# Mutating a minibinder against a methyltransferase domain-containing protein

The target is a methyltransferase domain-containing protein.

Target sequence: MASGTPERRQIRFDVLSQVGNMAGASVLDIGCGFGDFYQYLKDRDIRAKYTGYDINGDLIKICRNKFPEADFEVKDIQKDTIFEKFDFVFSSQTFNNKLQYDDNEKVIKDVLKKAYDICTDRGGVAVDMITSYVDFKEARLHYYKPEEIFSYCKTLTKRVVLRHDYPLFEFAVYMYKDFKGWGKNDTK

Starting minibinder: VTVAEVRRQYNELREMLGAIEDPSVAAIMEQELAEFETDFGWSGDSADLRELYEEIREKIEALIELQQ

Computed backbone of the complex, before any changes:
Amino acid sequence: MASGTPERRQIRFDVLSQVGNMAGASVLDIGCGFGDFYQYLKDRDIRAKYTGYDINGDLIKICRNKFPEADFEVKDIQKDTIFEKFDFVFSSQTFNNKLQYDDNEKVIKDVLKKAYDICTDRGGVAVDMITSYVDFKEARLHYYKPEEIFSYCKTLTKRVVLRHDYPLFEFAVYMYKDFKGWGKNDTK
Amino acid sequence: VTVAEVRRQYNELREMLGAIEDPSVAAIMEQELAEFETDFGWSGDSADLRELYEEIREKIEALIELQQ
């Protein structure tokens, strides 16, 4: 079941946070919404330098009022140039609505590539979305094939995790910056 | 909570949502409100449903306040 309940939201954020140790790290949250992931970090006493992006200015105003200690910006992740790098880059359930004037598959791949490019060597990318492995589909939602998203991530890096083992109708991918190959200069 | 109480809460939230004039702003809450209705028969813990109701209510109130 797709979940808005606090319990299910906690499961989702627990899985996203398993990408790595965010303590003292810079974190970008693409599609931050009402700031629920930031609230999760606060509740867990995870002290990260958090930045939230959302295309909706009203949501950013709400976030700034609720969380004046964190940074929130109106951004279109697809169109805007992002000059900053972040140790961890997240996006949770941001791209599940079926697009009228664009291709959901192209959009998620562009976002994954940009998230990977702005991520530092010290961190990782974690993105979750609704899975195609469900019995019933809503007409207004786009359902992603986990194996196709994983395959795309492998074009960016050798270091990819697919999480499809937790009790929600979704999956997550983690990406880490690639390692050097087995060259002669691979020394300690 | 009972089915009747959840139905009443859902109708109350939908009525509040109708006070939002901008359709793109109202659309922010449509998915969460649909999920609230879908989840009430699934939850084994009525405290979770009450907390979800309060969260959605607060979000809608915040959006209404911004348009004033």
């Amino acid at each position: 079941m797709a979940s808005g309940t606090p319990e299910r939201r906690q499961i989702r954020f627990d899985v996203l946070s398993q990408v790595g140790n965010m303590a003292g790290a810079s974190v970008l949250d693409i599609g931050c919404g009402f700031g629920d992931f930031y609230q999760y970090l606060k509740d867990r006493d995870i002290r990260a330098k958090y930045t939230g992006y959302d295309i909706n200015g009203d949501l950013i105003k709400i976030c700034r009022n609720k969380f004046p200690e964190a940074d929130f910006e109106v951004k279109d992740i697809q169109k805007d140039t992002i000059f900053e790098k972040f140790d961890f880059v997240f996006s949770s359930q941001t791209f599940n609505n079926k697009l009228q004037y664009d291709d959901n598959e192209k959009v998620i791949k562009d976002v994954l590539k940009k998230a990977y490019d702005i991520c530092t060597d010290r961190g990782g990318v974690a993105v979750d979305m609704i899975t195609s492995y469900v019995d019933f589909k809503e007409a207004r939602l786009h359902y992603y094939k986990p194996e196709e998203i994983f395959s795309y991530c492998k074009t960016l890096t050798k270091r990819v995790v697919l999480r499809h083992d937790y009790p929600l109708f979704e999956f997550a991918v983690y990406m880490y910056k690639d390692f050097k190959g087995w060259g002669k200069n691979d020394t300690k | 909570v009972t089915v009747a109480e959840v139905r009443r809460q859902y109708n109350e939230l939908r009525e509040m949502l109708g006070a939002i004039e901008d359709p793109s702003v109202a659309a922010i809450m449509e998915q969460e409100l649909a999920e609230f209705e879908t989840d009430f028969g699934w939850s084994g813990d009525s405290a979770d449903l009450r907390e979800l109701y309060e969260e959605i209510r607060e979000k809608i109130e915040a959006l209404i306040e911004l348009q004033q």

However plausible they look, all structures and binding effects here are computed predictions, not measurements.

## Round 1: Q31N and T38R

The Q31N/T38R variant is a keeper, predicted to bind the target better. Both positions lie on binder helix 2. Q31 only grazes target N97, whereas the shorter N31 hydrogen-bonds to target N97 and R140. T38 has no stable contact, but R38 forms a salt bridge with target E138, despite sitting near the target's positive R8 and R140. Either new interaction could account for the gain. The pair becomes the baseline.

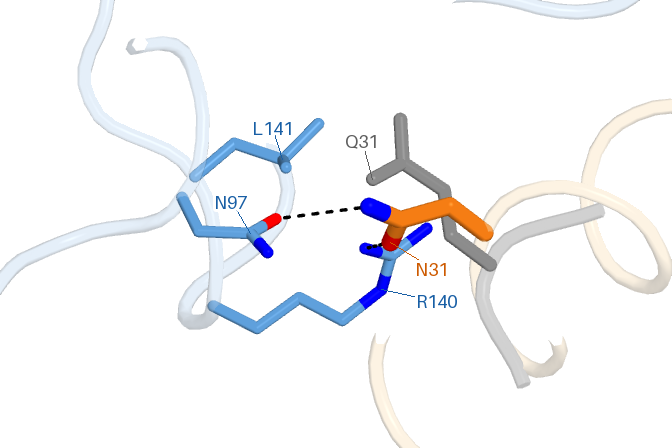
Q31N beside target N97, R140 and L141, with the old side chain in gray, the new one in orange and target residues in blue. Throughout, dashed lines are the polar contacts of just the one model drawn; a bond that most other predictions lack is treated as absent in the text.

## Round 2: D39E, E51G, K59I and L63F

Together, D39E, E51G, K59I and L63F probably leave the binder holding the target far less tightly. The variant has no reliable pose. In the baseline, binder D39 hydrogen-bonds to the backbone of target T5 and pairs with target R8. On binder helix 3, E51 rests on target P6, K59 contacts target F34 and D36, and L63 covers target F34 and I62. Isoleucine cannot keep the salt bridge to D36, and glycine may destabilize the helix, but no single cause is isolated. The baseline stands.

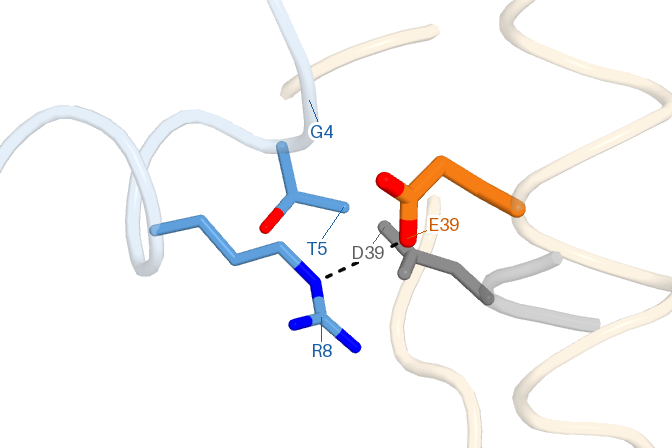
D39E beside target G4, T5 and R8.

## Round 3: E32N, E35W, D39Q and K59M

Modelled against the target, E32N/E35W/D39Q/K59M shows a large loss in affinity and is discarded. No trustworthy pose emerges. In the baseline, binder E32 and E35 lie against target S3, E35 and D39 both form salt bridges with target R8, and K59 forms one with target D36. All the replacements are uncharged, so the loss of that charge pairing is a plausible cause.

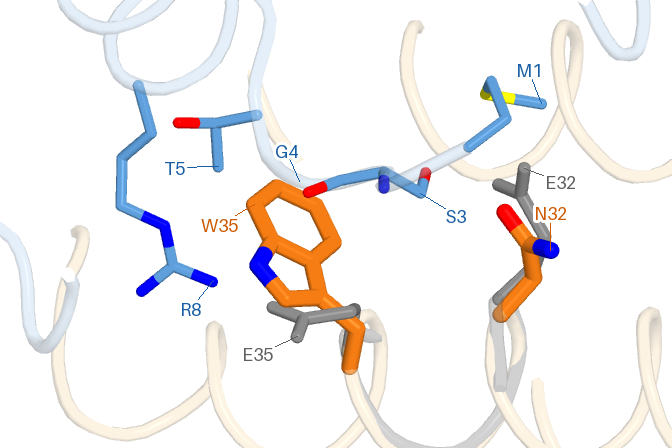
E35W and E32N, laid onto the baseline pose, with target M1, S3, G4, T5 and R8.

## Round 4: D48N

With D48N, the predicted grip on the target neither tightens nor loosens. D48, on binder helix 3, sits near the similarly negative target E7. Asparagine removes that like-charge pairing and hydrogen-bonds to E7. The chemistry looks better, yet the outcome suggests this contact carries little weight. The baseline keeps D48.

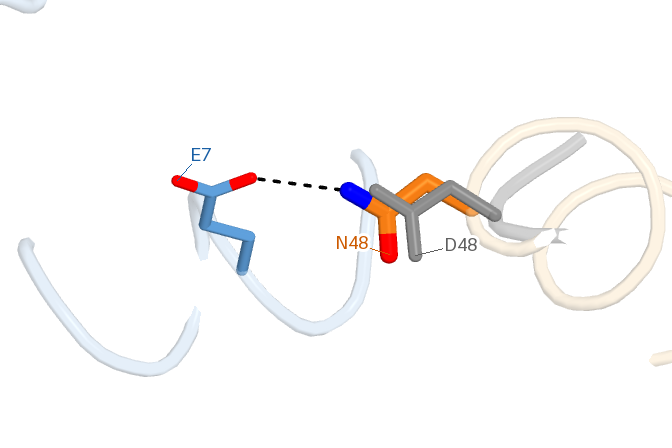
D48N beside target E7.

## Round 5: K59R

The K59R mutation is classed as affinity-enhancing in the prediction and joins the baseline. Like the lysine, binder R59 lies against target F34 and forms a salt bridge with target D36. Its broad, flat guanidinium group may suit an aromatic ring and a carboxylate better. That is an inference, since the contacts show no new attraction: R59 is near the positive target R9, and binder E55 now approaches the negative target D36.

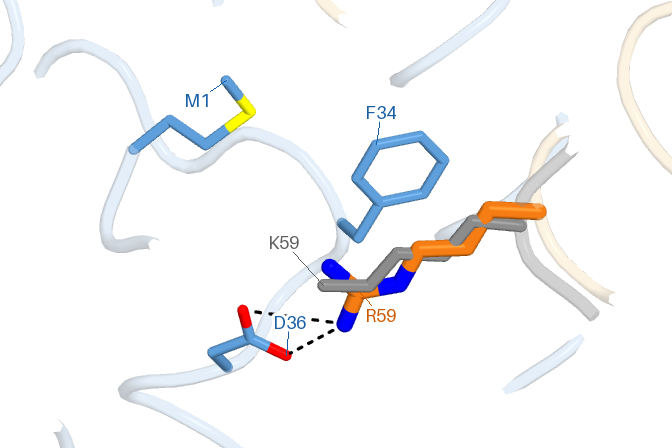
K59R beside target M1, F34 and D36.

## Round 6: I28E, E30F, R38K and A62E

It seems that I28E, E30F, R38K and A62E, placed in the baseline, are strongly unfavorable to predicted binding. The binder adopts a different pose. Binder I28 had contacted target M1 and L59, and binder A62 target I62, but neither glutamate finds a lasting partner. Position 30 moves from grazing target R140 to packing against target I62. K38 hydrogen-bonds to target N65, and the salt bridge to target E138 is gone. Putting charges on nonpolar contacts may drive the shift. None of the mutations is kept.

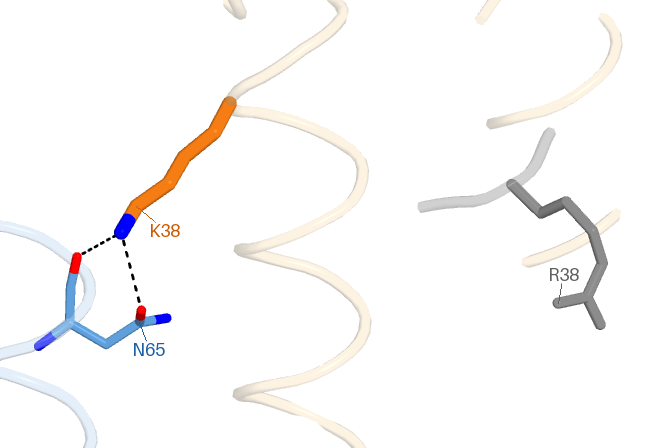
R38K beside target N65, with the old binder laid onto the new pose.

## Round 7: R59K and A62E

The R59K/A62E variant is dropped, as it is predicted to bind far worse. Binder K59 retains the contacts with target F34 and D36, and binder E62 still touches target I62. Returning to lysine undoes the gain of round 5, while glutamate presses a charge against a hydrophobic side chain. Both probably contribute, although the contacts themselves hardly change.

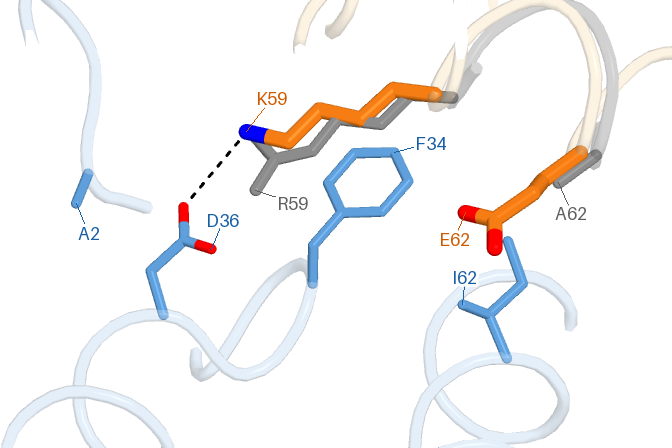
R59K and A62E with target A2, F34, D36 and I62.

## Round 8: S24W, V25I, E30L and L66F

S24W, V25I, E30L and L66F probably leave the binder much more weakly attached. No dependable pose is found. In the baseline, binder S24 and V25 lightly brush target N56, E30 grazes target R140, and L66 sits against target D58 and I62. Three of the replacements add bulk near the same stretch of target, so crowding is a possible explanation. The baseline is unchanged.

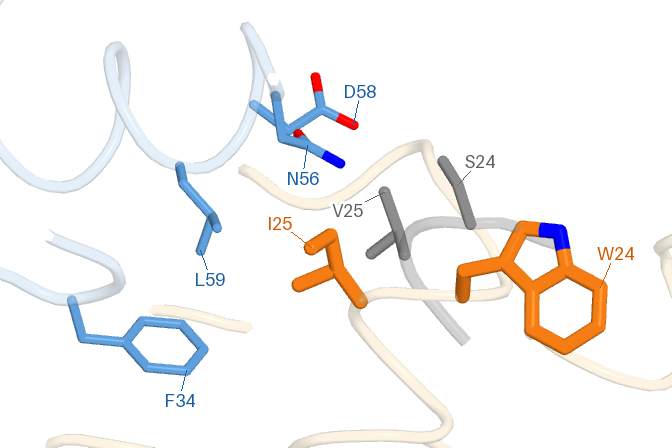
V25I and S24W with target F34, N56, D58 and L59.

## Round 9: D48E

Variant D48E shows essentially no change in computed affinity and is not adopted. The longer binder side chain hydrogen-bonds to target T5 and touches target T5 and E7, while still facing the negative charge of E7. As with asparagine, extra contacts at this position bring no evident benefit.

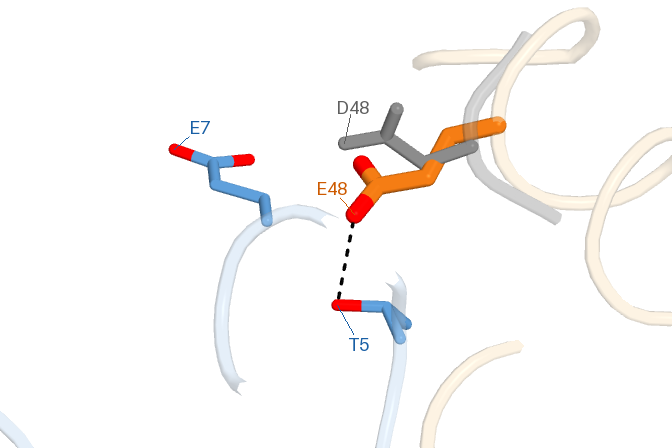
D48E beside target T5 and E7.

## Round 10: E32Q, D48E, R57K and L66V

With E32Q, D48E, R57K and L66V, the modelled grip tightens, and all four enter the baseline. Binder V66, near the end of helix 3, keeps the leucine's contacts with target D58 and I62 and adds target K61. Q32 sheds a charge and, like E32, only skims the target. E48 stays near target E7, and position 57 remains without a stable contact.

Elsewhere, binder E35 gains a hydrogen bond to the backbone of target G4, and binder D22 no longer sits near the like-charged target D58. Binder I28 and D39 lose their packing against target M1 and T5, respectively. D48E was neutral alone, but the credit cannot be assigned to any one mutation.

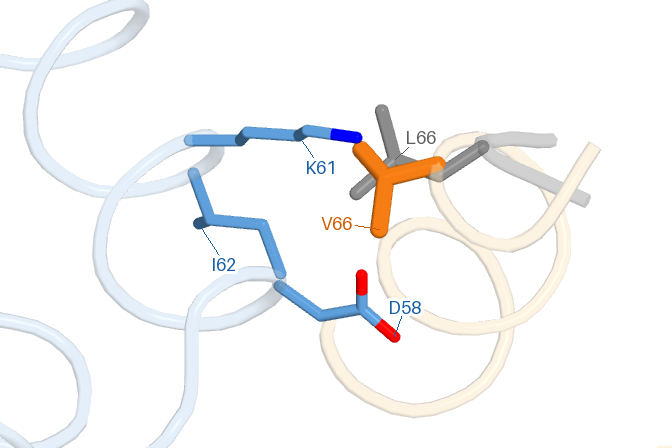
L66V beside target D58, K61 and I62.

## Round 11: D22K and L63I

The D22K/L63I pair is predicted to be affinity-enhancing and is carried forward. D22, in a binder loop, has no stable contact, whereas K22 reaches target D58 and forms a salt bridge. Binder I63 keeps the contact with target F34 but gives up target I62. Binder S24 now hydrogen-bonds to target N56 and V25 settles against it, while I28 leaves target L59. The charge reversal is an appealing explanation, though it is not tested alone.

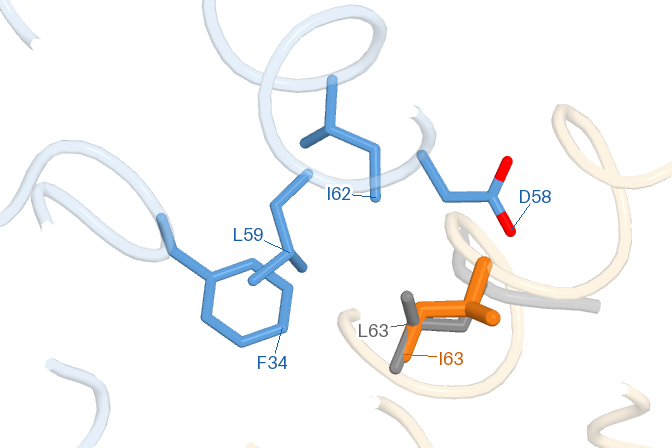
L63I with target F34, D58, L59 and I62.

## Round 12: V25S and D45P

V25S and D45P together appear highly unfavorable to binding in the model and are rejected. The variant cannot be placed with confidence. Binder V25 had packed against target N56, while D45 lies in a binder loop with no stable target contact. Serine could weaken that packing, or proline could distort the loop, and this round cannot separate the two.

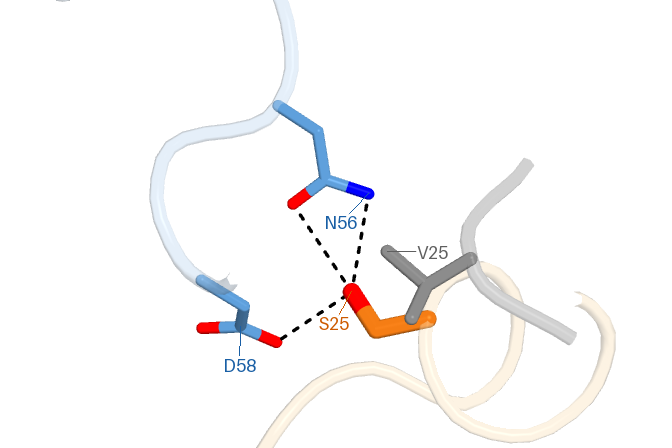
V25S, from the double mutant, beside target N56 and D58.

## Round 13: V25S

The V25S variant is dropped too, with far worse predicted binding. Again there is no reliable pose, so this mutation is enough to produce a loss like that of round 12. The branched, nonpolar valine probably fills a snug space between binder helix 2 and target N56 that a small, polar serine cannot.

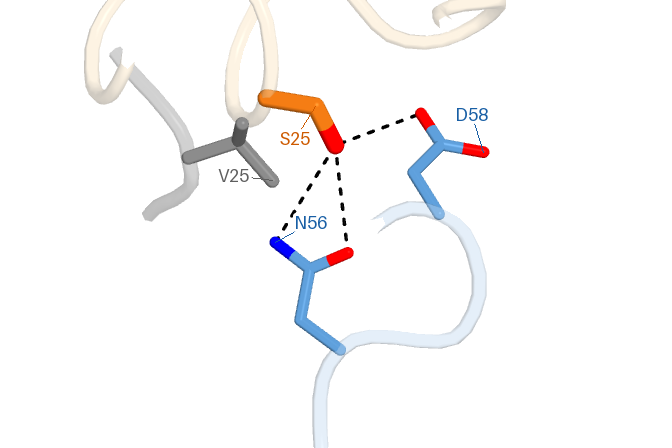
V25S alone, beside target N56 and D58.

## Round 14: I28V

I28V probably leaves the binder holding the target just as tightly. On binder helix 2, I28 contacts target M1, whereas the smaller V28 only brushes target F34, N56 and L59. The contact with M1 therefore looks dispensable. The baseline retains isoleucine.

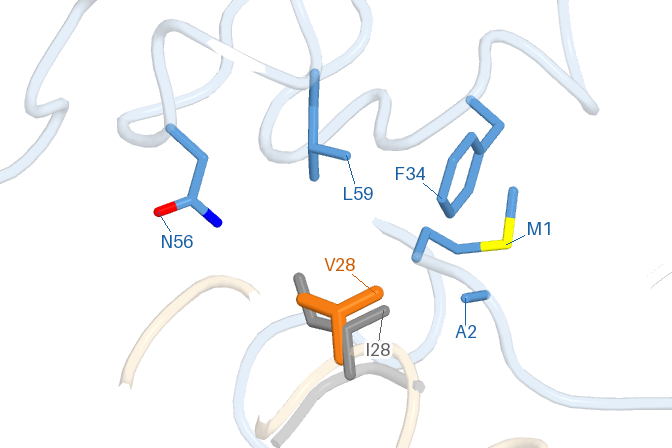
I28V with target M1, A2, F34, N56 and L59.

## Round 15: G44V and A62L

Modelled against the target, G44V/A62L shows no appreciable change in affinity and is not kept. Binder loop position 44 has no stable contact with either side chain. Binder L62 rests against target I62, as the alanine does. Since leucine is tolerated here, the losses in variants carrying A62E are more easily attributed to charge than to size, though those variants had other mutations too.

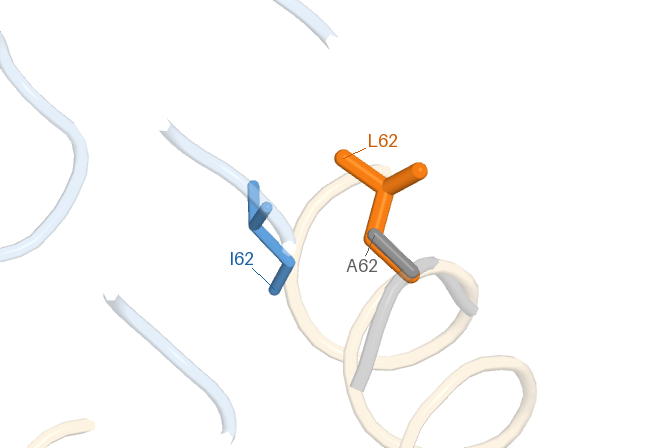
A62L beside target I62.

## Round 16: V25A, E35Y, E51D and E55I

With V25A, E35Y, E51D and E55I, the predicted grip loosens sharply, and the baseline stays. Binder A25 only grazes target N56 and D58, and binder S24 loses its hydrogen bond to N56. Y35 touches target A2 but forfeits the salt bridge to target R8 and the hydrogen bond to the backbone of target G4. The shorter D51 scarcely reaches target P6. I55 packs there, at the cost of the salt bridge to target R9. Binder I28 gains contacts with target N56 and L59, apparently too little to offset these losses.

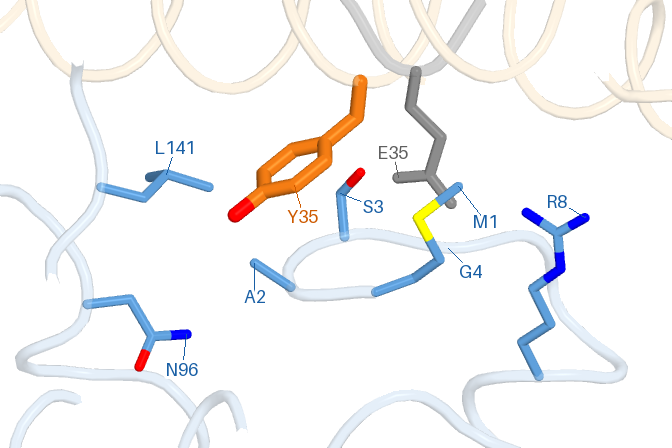
E35Y with target M1, A2, S3, G4, R8, N96 and L141.

## The final design and what the target favors

The best design is the baseline from round 11, carrying D22K, Q31N, E32Q, T38R, D48E, R57K, K59R, L63I and L66V. It is predicted to bind far better than the starting design, with a confidently modelled interface.

Final sequence: VTVAEVRRQYNELREMLGAIEKPSVAAIMENQLAEFERDFGWSGDSAELRELYEEIKERIEAIIEVQQ

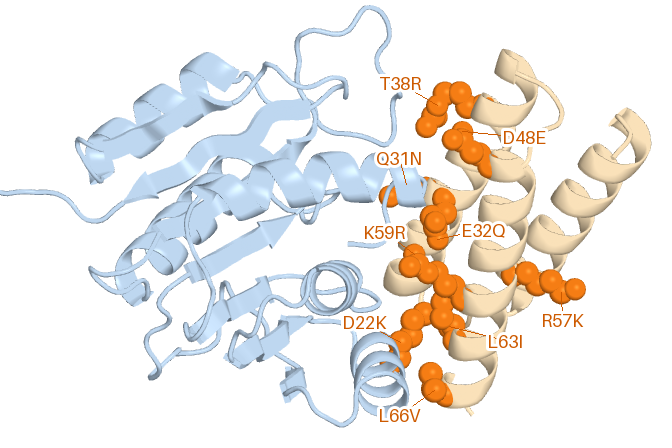
The final complex, with the target in pale blue, the binder in pale orange and side chains that differ from the start as orange spheres.

The predictions favor a binder that covers the target's hydrophobic patch and matches the charges around it. The clearest evidence, from single mutations, is for valine over serine at binder position 25, against target N56, and arginine over lysine at 59, against target F34 and D36. Nonpolar binder residues complete the patch, with M29 and I63 on target F34, and A62 and V66 on target I62.

The polar contacts have support only from combined mutations. The favored design places acidic side chains at binder positions 35, 39 and 55 for target R8 and R9, and basic ones at 22 and 38 for target D58 and E138. Small hydrogen-bonding residues also feature, with binder S24 meeting target N56 and binder N31 meeting target N97 and R140. Binder position 48 accepts aspartate, asparagine or glutamate, and 28 accepts isoleucine or valine.

The predictions argue against shrinking binder V25. More tentatively, they disfavor charges at binder positions 28 and 62, added bulk at 24, 25 and 66, and neutral replacements for the salt-bridging residues.